# Designing a minibinder against an Acidisoma DUF2384 protein

The target was a DUF2384 domain-containing protein from Acidisoma, possibly a single domain of it.

Target sequence: MTVASPMFQLADVQQPFIYDEPGFDGGSVADFVALYRAAPLDRIALIKQGLPAADAKAILDDLGIEQGFGLKALNLSVATVNKKAKLGERLSADESERVIGLGKLIGQLEVMIADSGDGSDFDALAWMGRWLATPVPALGHLRPADLIGTMEGQAMVSTLLAQIHSGTYA

Starting binder, 80 residues: SSEIEKTEKKAREQLKEFVEKLKNGTFTKSDRIELKFLLVAYPSLKQEVQNLIDEVIKEYDVDPSVIEQLRKDGIISEKQ

The two are predicted to dock like this:
Amino acid sequence: MTVASPMFQLADVQQPFIYDEPGFDGGSVADFVALYRAAPLDRIALIKQGLPAADAKAILDDLGIEQGFGLKALNLSVATVNKKAKLGERLSADESERVIGLGKLIGQLEVMIADSGDGSDFDALAWMGRWLATPVPALGHLRPADLIGTMEGQAMVSTLLAQIHSGTYA
Amino acid sequence: SSEIEKTEKKAREQLKEFVEKLKNGTFTKSDRIELKFLLVAYPSLKQEVQNLIDEVIKEYDVDPSVIEQLRKDGIISEKQ
Repeated sequence: MTVASPMFQLADVQQPFIYDEPGFDGGSVADFVALYRAAPLDRIALIKQGLPAADAKAILDDLGIEQGFGLKALNLSVATVNKKAKLGERLSADESERVIGLGKLIGQLEVMIADSGDGSDFDALAWMGRWLATPVPALGHLRPADLIGTMEGQAMVSTLLAQIHSGTYA
Repeated sequence: SSEIEKTEKKAREQLKEFVEKLKNGTFTKSDRIELKFLLVAYPSLKQEVQNLIDEVIKEYDVDPSVIEQLRKDGIISEKQ
């Protein structure tokens, strides 16, 4: 019996990532790179399961931005998210998709920073938090915060980050 | 003035700050990352940035490792 074909090597995929695994209270936000690199089906499973509302708030705290600003940017009701967080409830799939999408964008930025060079002291989370509120001419002078409330807008932001990562300046 | 003019003025001020840091040896990796964001945000500034940095490299004793990283990141041309 011959050893596995080259397809076995090509089938290597990222480990599953599930936000509600025991022992990772709010700490799931610390795995943004893992979220970014996760297989699409694993992210879909997280979205359908619904993200704990407290985790959405933790992500915004990690960015160092005001809760109301961040929740509104994600097109989420502040009152609803706060109520769900207090009650230990999960966001709907629609709400979770936008929050998980923001986590992907953070992970994308973190990968870019890691690839930029040895010993980078760049604080990706603090930078992302400030950048969300900054008008960007390449985005038609919209802020990333004006775009992340829809998945189409998040795709635009992801494309911009990819250009920065590759050094491809239009 | 419009929001567009304020944003462009801030970008020009930021570019001046990057140039001064290159001149005086305080240009950091964080500055390089910020400059990448500026170039993506203002694609039309790429030639101006290249010209300014080329002038600084000719006139000042810029750390060769900084120059190499600017080239690898596509901020300035590899053909100098």

The site comprised helical target residues, including L109, I113, W127, W131 and I164, and loops carrying G117 to G119, F122, P135 to A138 and Y169. All structures were computed, and every statement about binding is a prediction from a modelled interface, not a measurement.

Each design was compared with the parent sequence, meaning the best binder up to that point. Replacements always refer to the binder.

## 1. P43M

P43, in binder helix 3, lay against target A170. After P43M, predicted affinity was lower. No reliable bound structure emerged; proline's rigidity may have helped set the start of this helix.

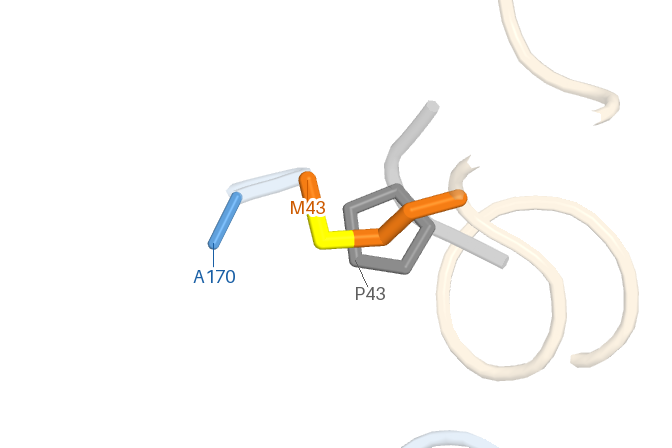
P43M beside target A170, with the old side chain gray, the new one orange and target residues blue. Only one of the repeated predictions is pictured each time, with dashes for its possible hydrogen bonds; some don't hold up in repeat predictions, and the text doesn't count them.

## 2. D73L

The backbone of D73, in helix 4, hydrogen-bonded to target Y169. Compared with the parent sequence, D73L produced much looser predicted binding. The model could not place the binder with confidence. Leucine offers the same backbone groups, so that bond alone did not explain the drop.

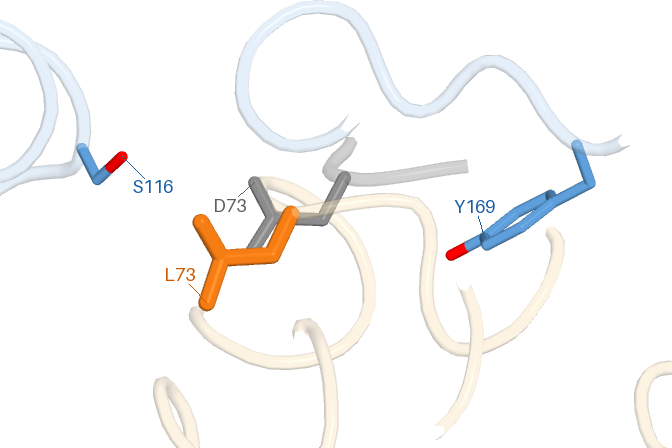
D73L with target S116 and Y169.

## 3. I33V

I33, in helix 2, rested on target I113 and F122. Modelling placed I33V below the parent sequence, with an uncertain binding position. Valine is one carbon smaller and perhaps underfilled this hydrophobic patch.

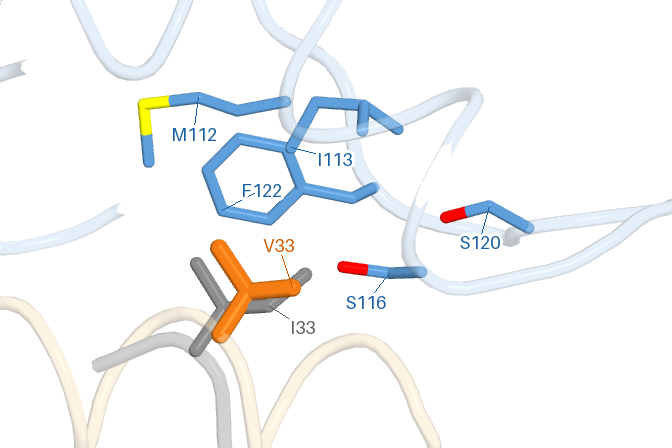
I33V near target M112, I113, S116 and F122.

## 4. K36L

K36, in helix 2, lay along target I164 and Y169 and hydrogen-bonded to the I164 backbone. Predicted affinity for K36L went down, and no dependable complex was obtained. Leucine probably could not replace a long side chain ending in a hydrogen-bond donor.

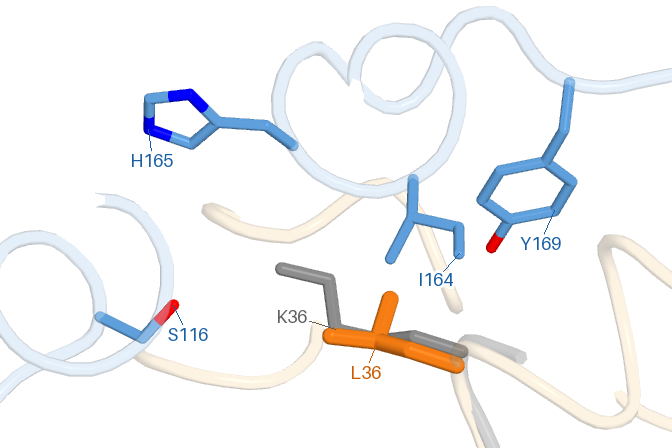
K36L with target S116, I164, H165 and Y169.

## 5. Y42F

Y42, in the loop after helix 2, leaned on target P137. After Y42F, predicted affinity was far lower, and the binding mode was unresolved. Only a hydroxyl had been removed, and the ring's contact with proline did not account for so large an effect.

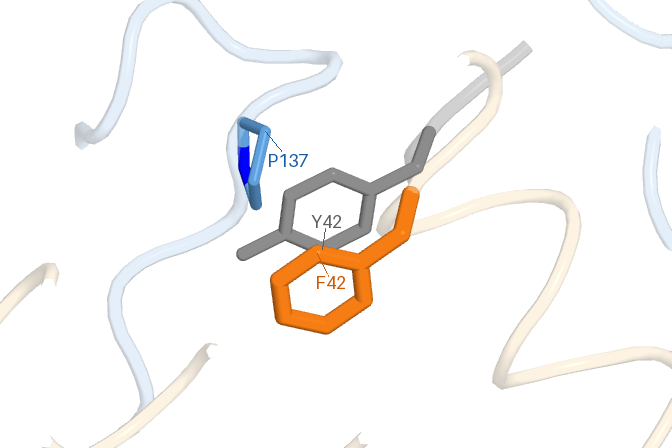
Y42F beside target P137.

## 6. K36A

This replacement shortened the lysine that contacted target I164 and Y169. K36A produced looser predicted binding than the parent sequence. Alanine only grazed those residues, although binder K29 gained contact with target D118. As with leucine, the loss of reach and of a donor was the likely cost.

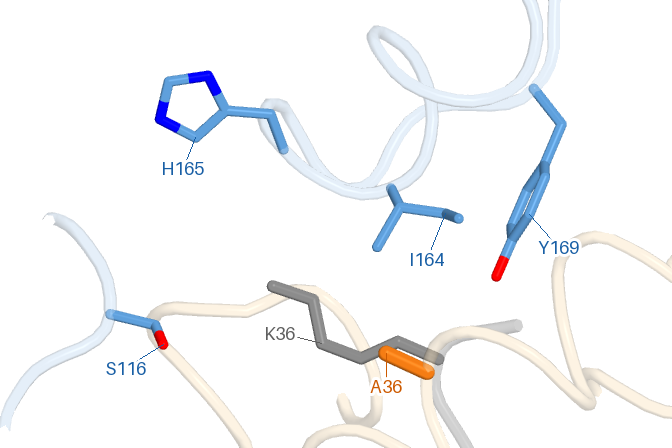
K36A with target S116, I164, H165 and Y169.

## 7. E34D, K36N and I75V

In helix 2, E34 hydrogen-bonded to target W127 and K36 to the target I164 backbone; loop residue I75 just brushed target Y169. Modelling put the three replacements far below the parent sequence, without a trustworthy complex. Shorter polar side chains may have fallen short of their partners, but no single replacement could be blamed.

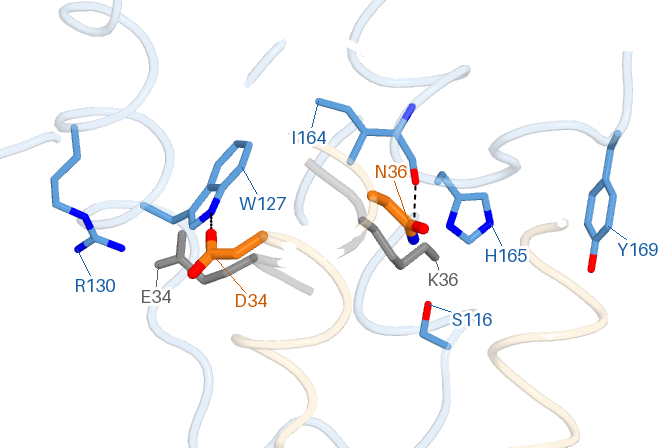
K36N and E34D near target W127, I164, H165 and Y169.

## 8. K29F

K29, in helix 2, made only glancing contact with target G117 and D118. Predicted affinity for K29F rose sharply, and it became the parent sequence.

The new ring nestled against target I113, S116, G117, D118, G119 and F122. Glycines leave their backbone accessible to a flat ring, and I113 and F122 supplied hydrophobic neighbours. Burying this surface apparently outweighed losing the hydrogen bond from binder S30 to target D121 and the contact of binder V40 with target Y169.

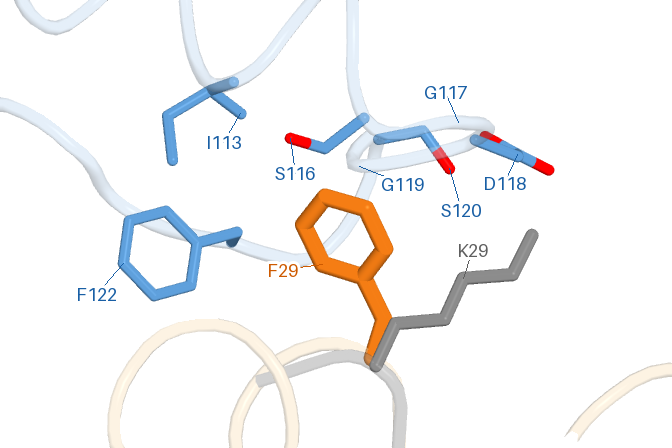
K29F with target I113, S116 to S120 and F122.

## 9. I33M

I33 still sat on target I113 and F122. After I33M, predicted affinity was about the same, and the parent sequence was kept. Methionine held both contacts and reached target S116, while binder F37 traded target W131 and L161 for F122. Together with the valine result, this suggested a need for enough hydrophobic bulk, with some freedom of shape.

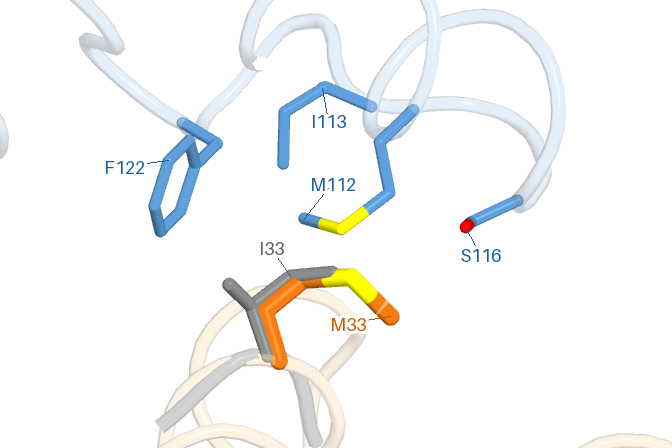
I33M near target M112, I113, S116 and F122.

## 10. A41I and Y42M

A41, at the end of helix 2, shared a backbone hydrogen bond with target A138, and Y42 touched target P137. Together, A41I and Y42M produced looser predicted binding. The bond survived, I41 added contacts with target V136 and P137, and M42 stayed on P137. These contacts did not explain the decline, and the two effects could not be separated.

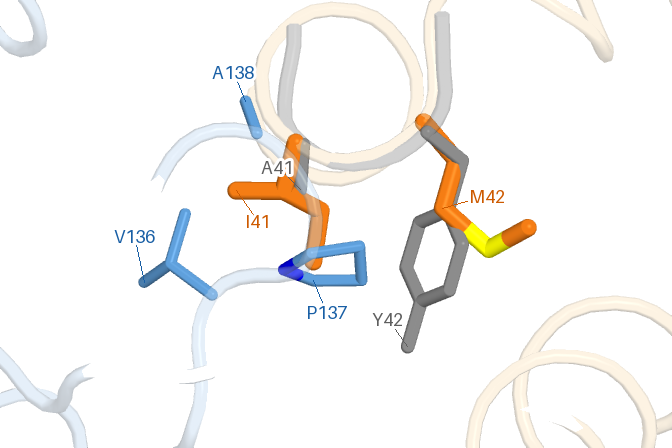
A41I and Y42M with target V136, P137 and A138.

## 11. S30L

S30, in helix 2, touched target F122. Modelling placed S30L below the parent sequence. Leucine met the same residue and found no new partner, so the added bulk seemed to bring little; why it hurt was unclear.

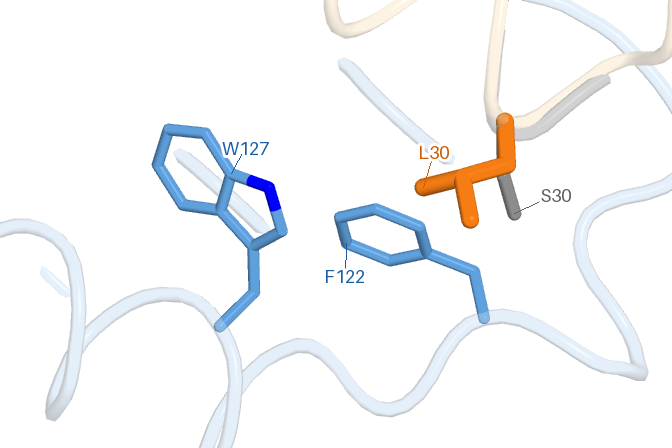
S30L near target F122 and W127.

## 12. A41Q

A41 was paired with target A138 through the backbone. Predicted affinity for A41Q went down. Glutamine kept that bond, added another to target W131 and touched target V136. Again, a larger residue here brought extra contacts without benefit, possibly because it crowded the meeting backbones.

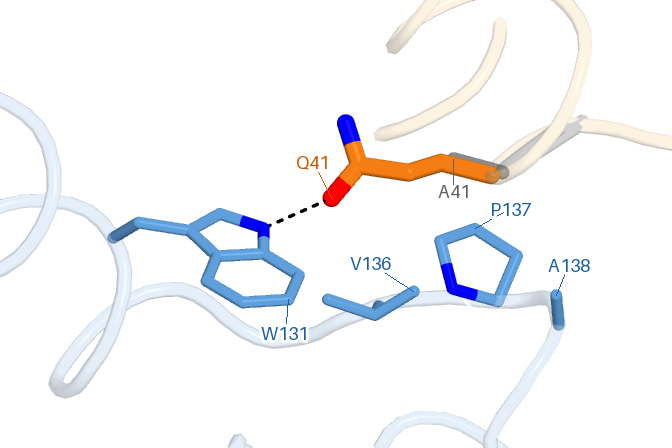
A41Q with target W131, V136, P137 and A138.

## 13. A41G and Q50K

A41 bonded to the target A138 backbone, whereas Q50, in helix 3, had no lasting target contact. After A41G and Q50K, predicted affinity was higher, and both entered the parent sequence.

G41 retained the bond, and K50 made no stable contact. Binder K36 left target Y169 and hydrogen-bonded to target S116, while binder V40 regained Y169. Relief of crowding would fit the other results at position 41, but neither replacement was tested alone.

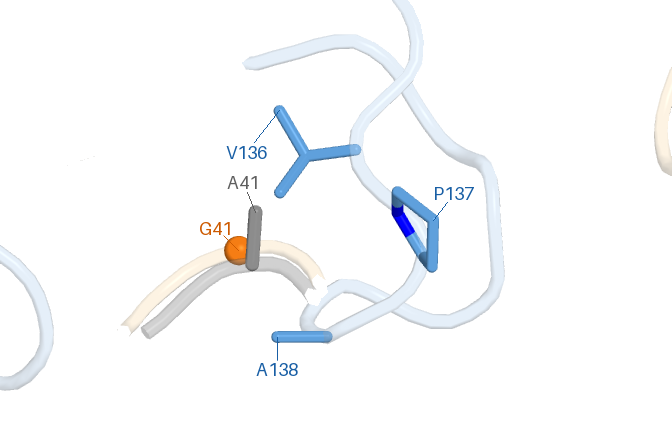
A41G with target V136, P137 and A138.

## 14. F29N, F37I and V40L

All three positions lay in helix 2. F29 covered the target's G117 loop; F37 sat among target L109, M112, W127, W131, L161 and I164; and V40 met target L160, Q163, I164 and Y169. The combination produced much looser predicted binding and no credible complex. Removing both rings probably stripped away much hydrophobic packing, though the individual costs remained unknown.

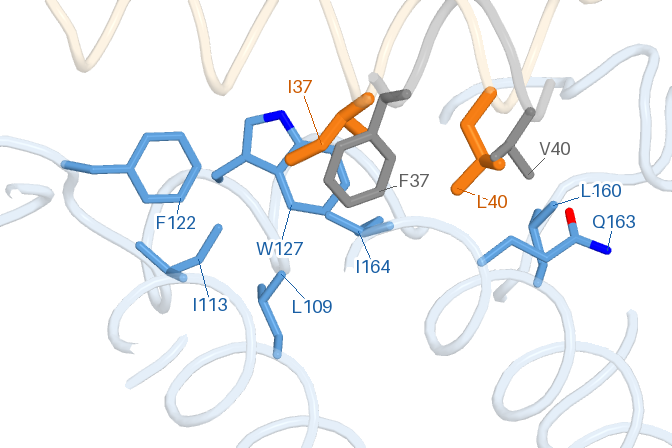
F37I and V40L among target L109, W127, L160, Q163 and I164.

## 15. T7I, Y42H and K46R

T7, in helix 1, and Y42 both touched target P137. K46, in helix 3, lay against target Y169 and bonded to its backbone. Modelling placed this design above the parent sequence, and all three replacements were kept.

I7 spanned target P135 and P137, H42 stayed on P137, and R46 packed against Y169 without the backbone bond. Binder P43 gained P137 and binder K50 hydrogen-bonded to Y169, while the K36 bond to target S116, the V40 contact with target L160 and the D73 bond to Y169 disappeared. Better coverage of the nonpolar prolines may have helped, but the credit could not be divided.

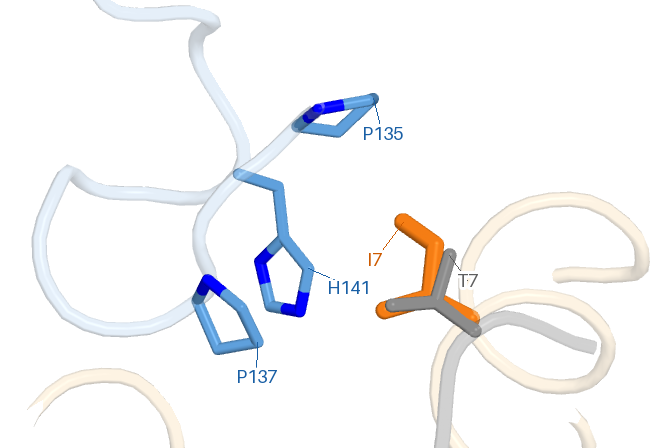
T7I near target P135, P137 and H141.

## The resulting binder

The best design overall carried T7I, K29F, A41G, Y42H, K46R and Q50K. Its interface was modelled confidently, with predicted binding far better than at the start.

Final sequence: SSEIEKIEKKAREQLKEFVEKLKNGTFTFSDRIELKFLLVGHPSLRQEVKNLIDEVIKEYDVDPSVIEQLRKDGIISEKQ

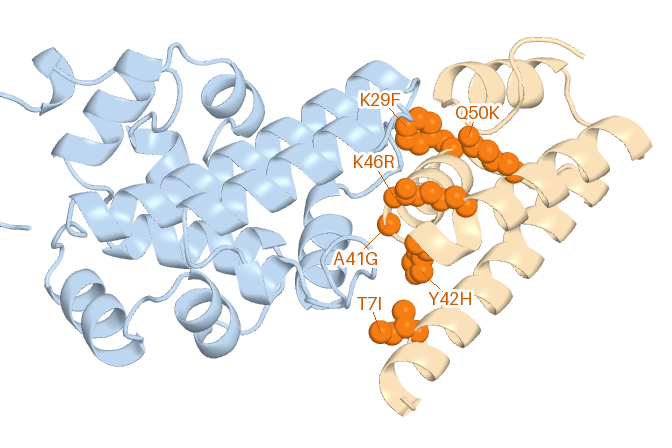
The final complex, with the target pale blue, the binder pale orange and side chains that differ from the start as orange spheres.

## What the predictions favored

Binder helix 2 carried most of the interface. The predictions favored phenylalanine at 29 against the target's glycine-rich loop, the clearest single gain, and isoleucine or methionine at 33. The best design retained F37 in the hydrophobic pocket and V40 beside target I164 and Y169, though neither was varied alone. Lysine at 36 outperformed leucine and alanine, and small residues at 41 appeared to suit the backbone pairing with target A138.

At the edges, binder I7 and H42 against target P137, and R46 and K50 against target Y169, were supported only in combinations. The models argued against bulk at 30 or 41, valine at 33, and Y42F, P43M or D73L. Extra contacts alone did not ensure better predicted binding.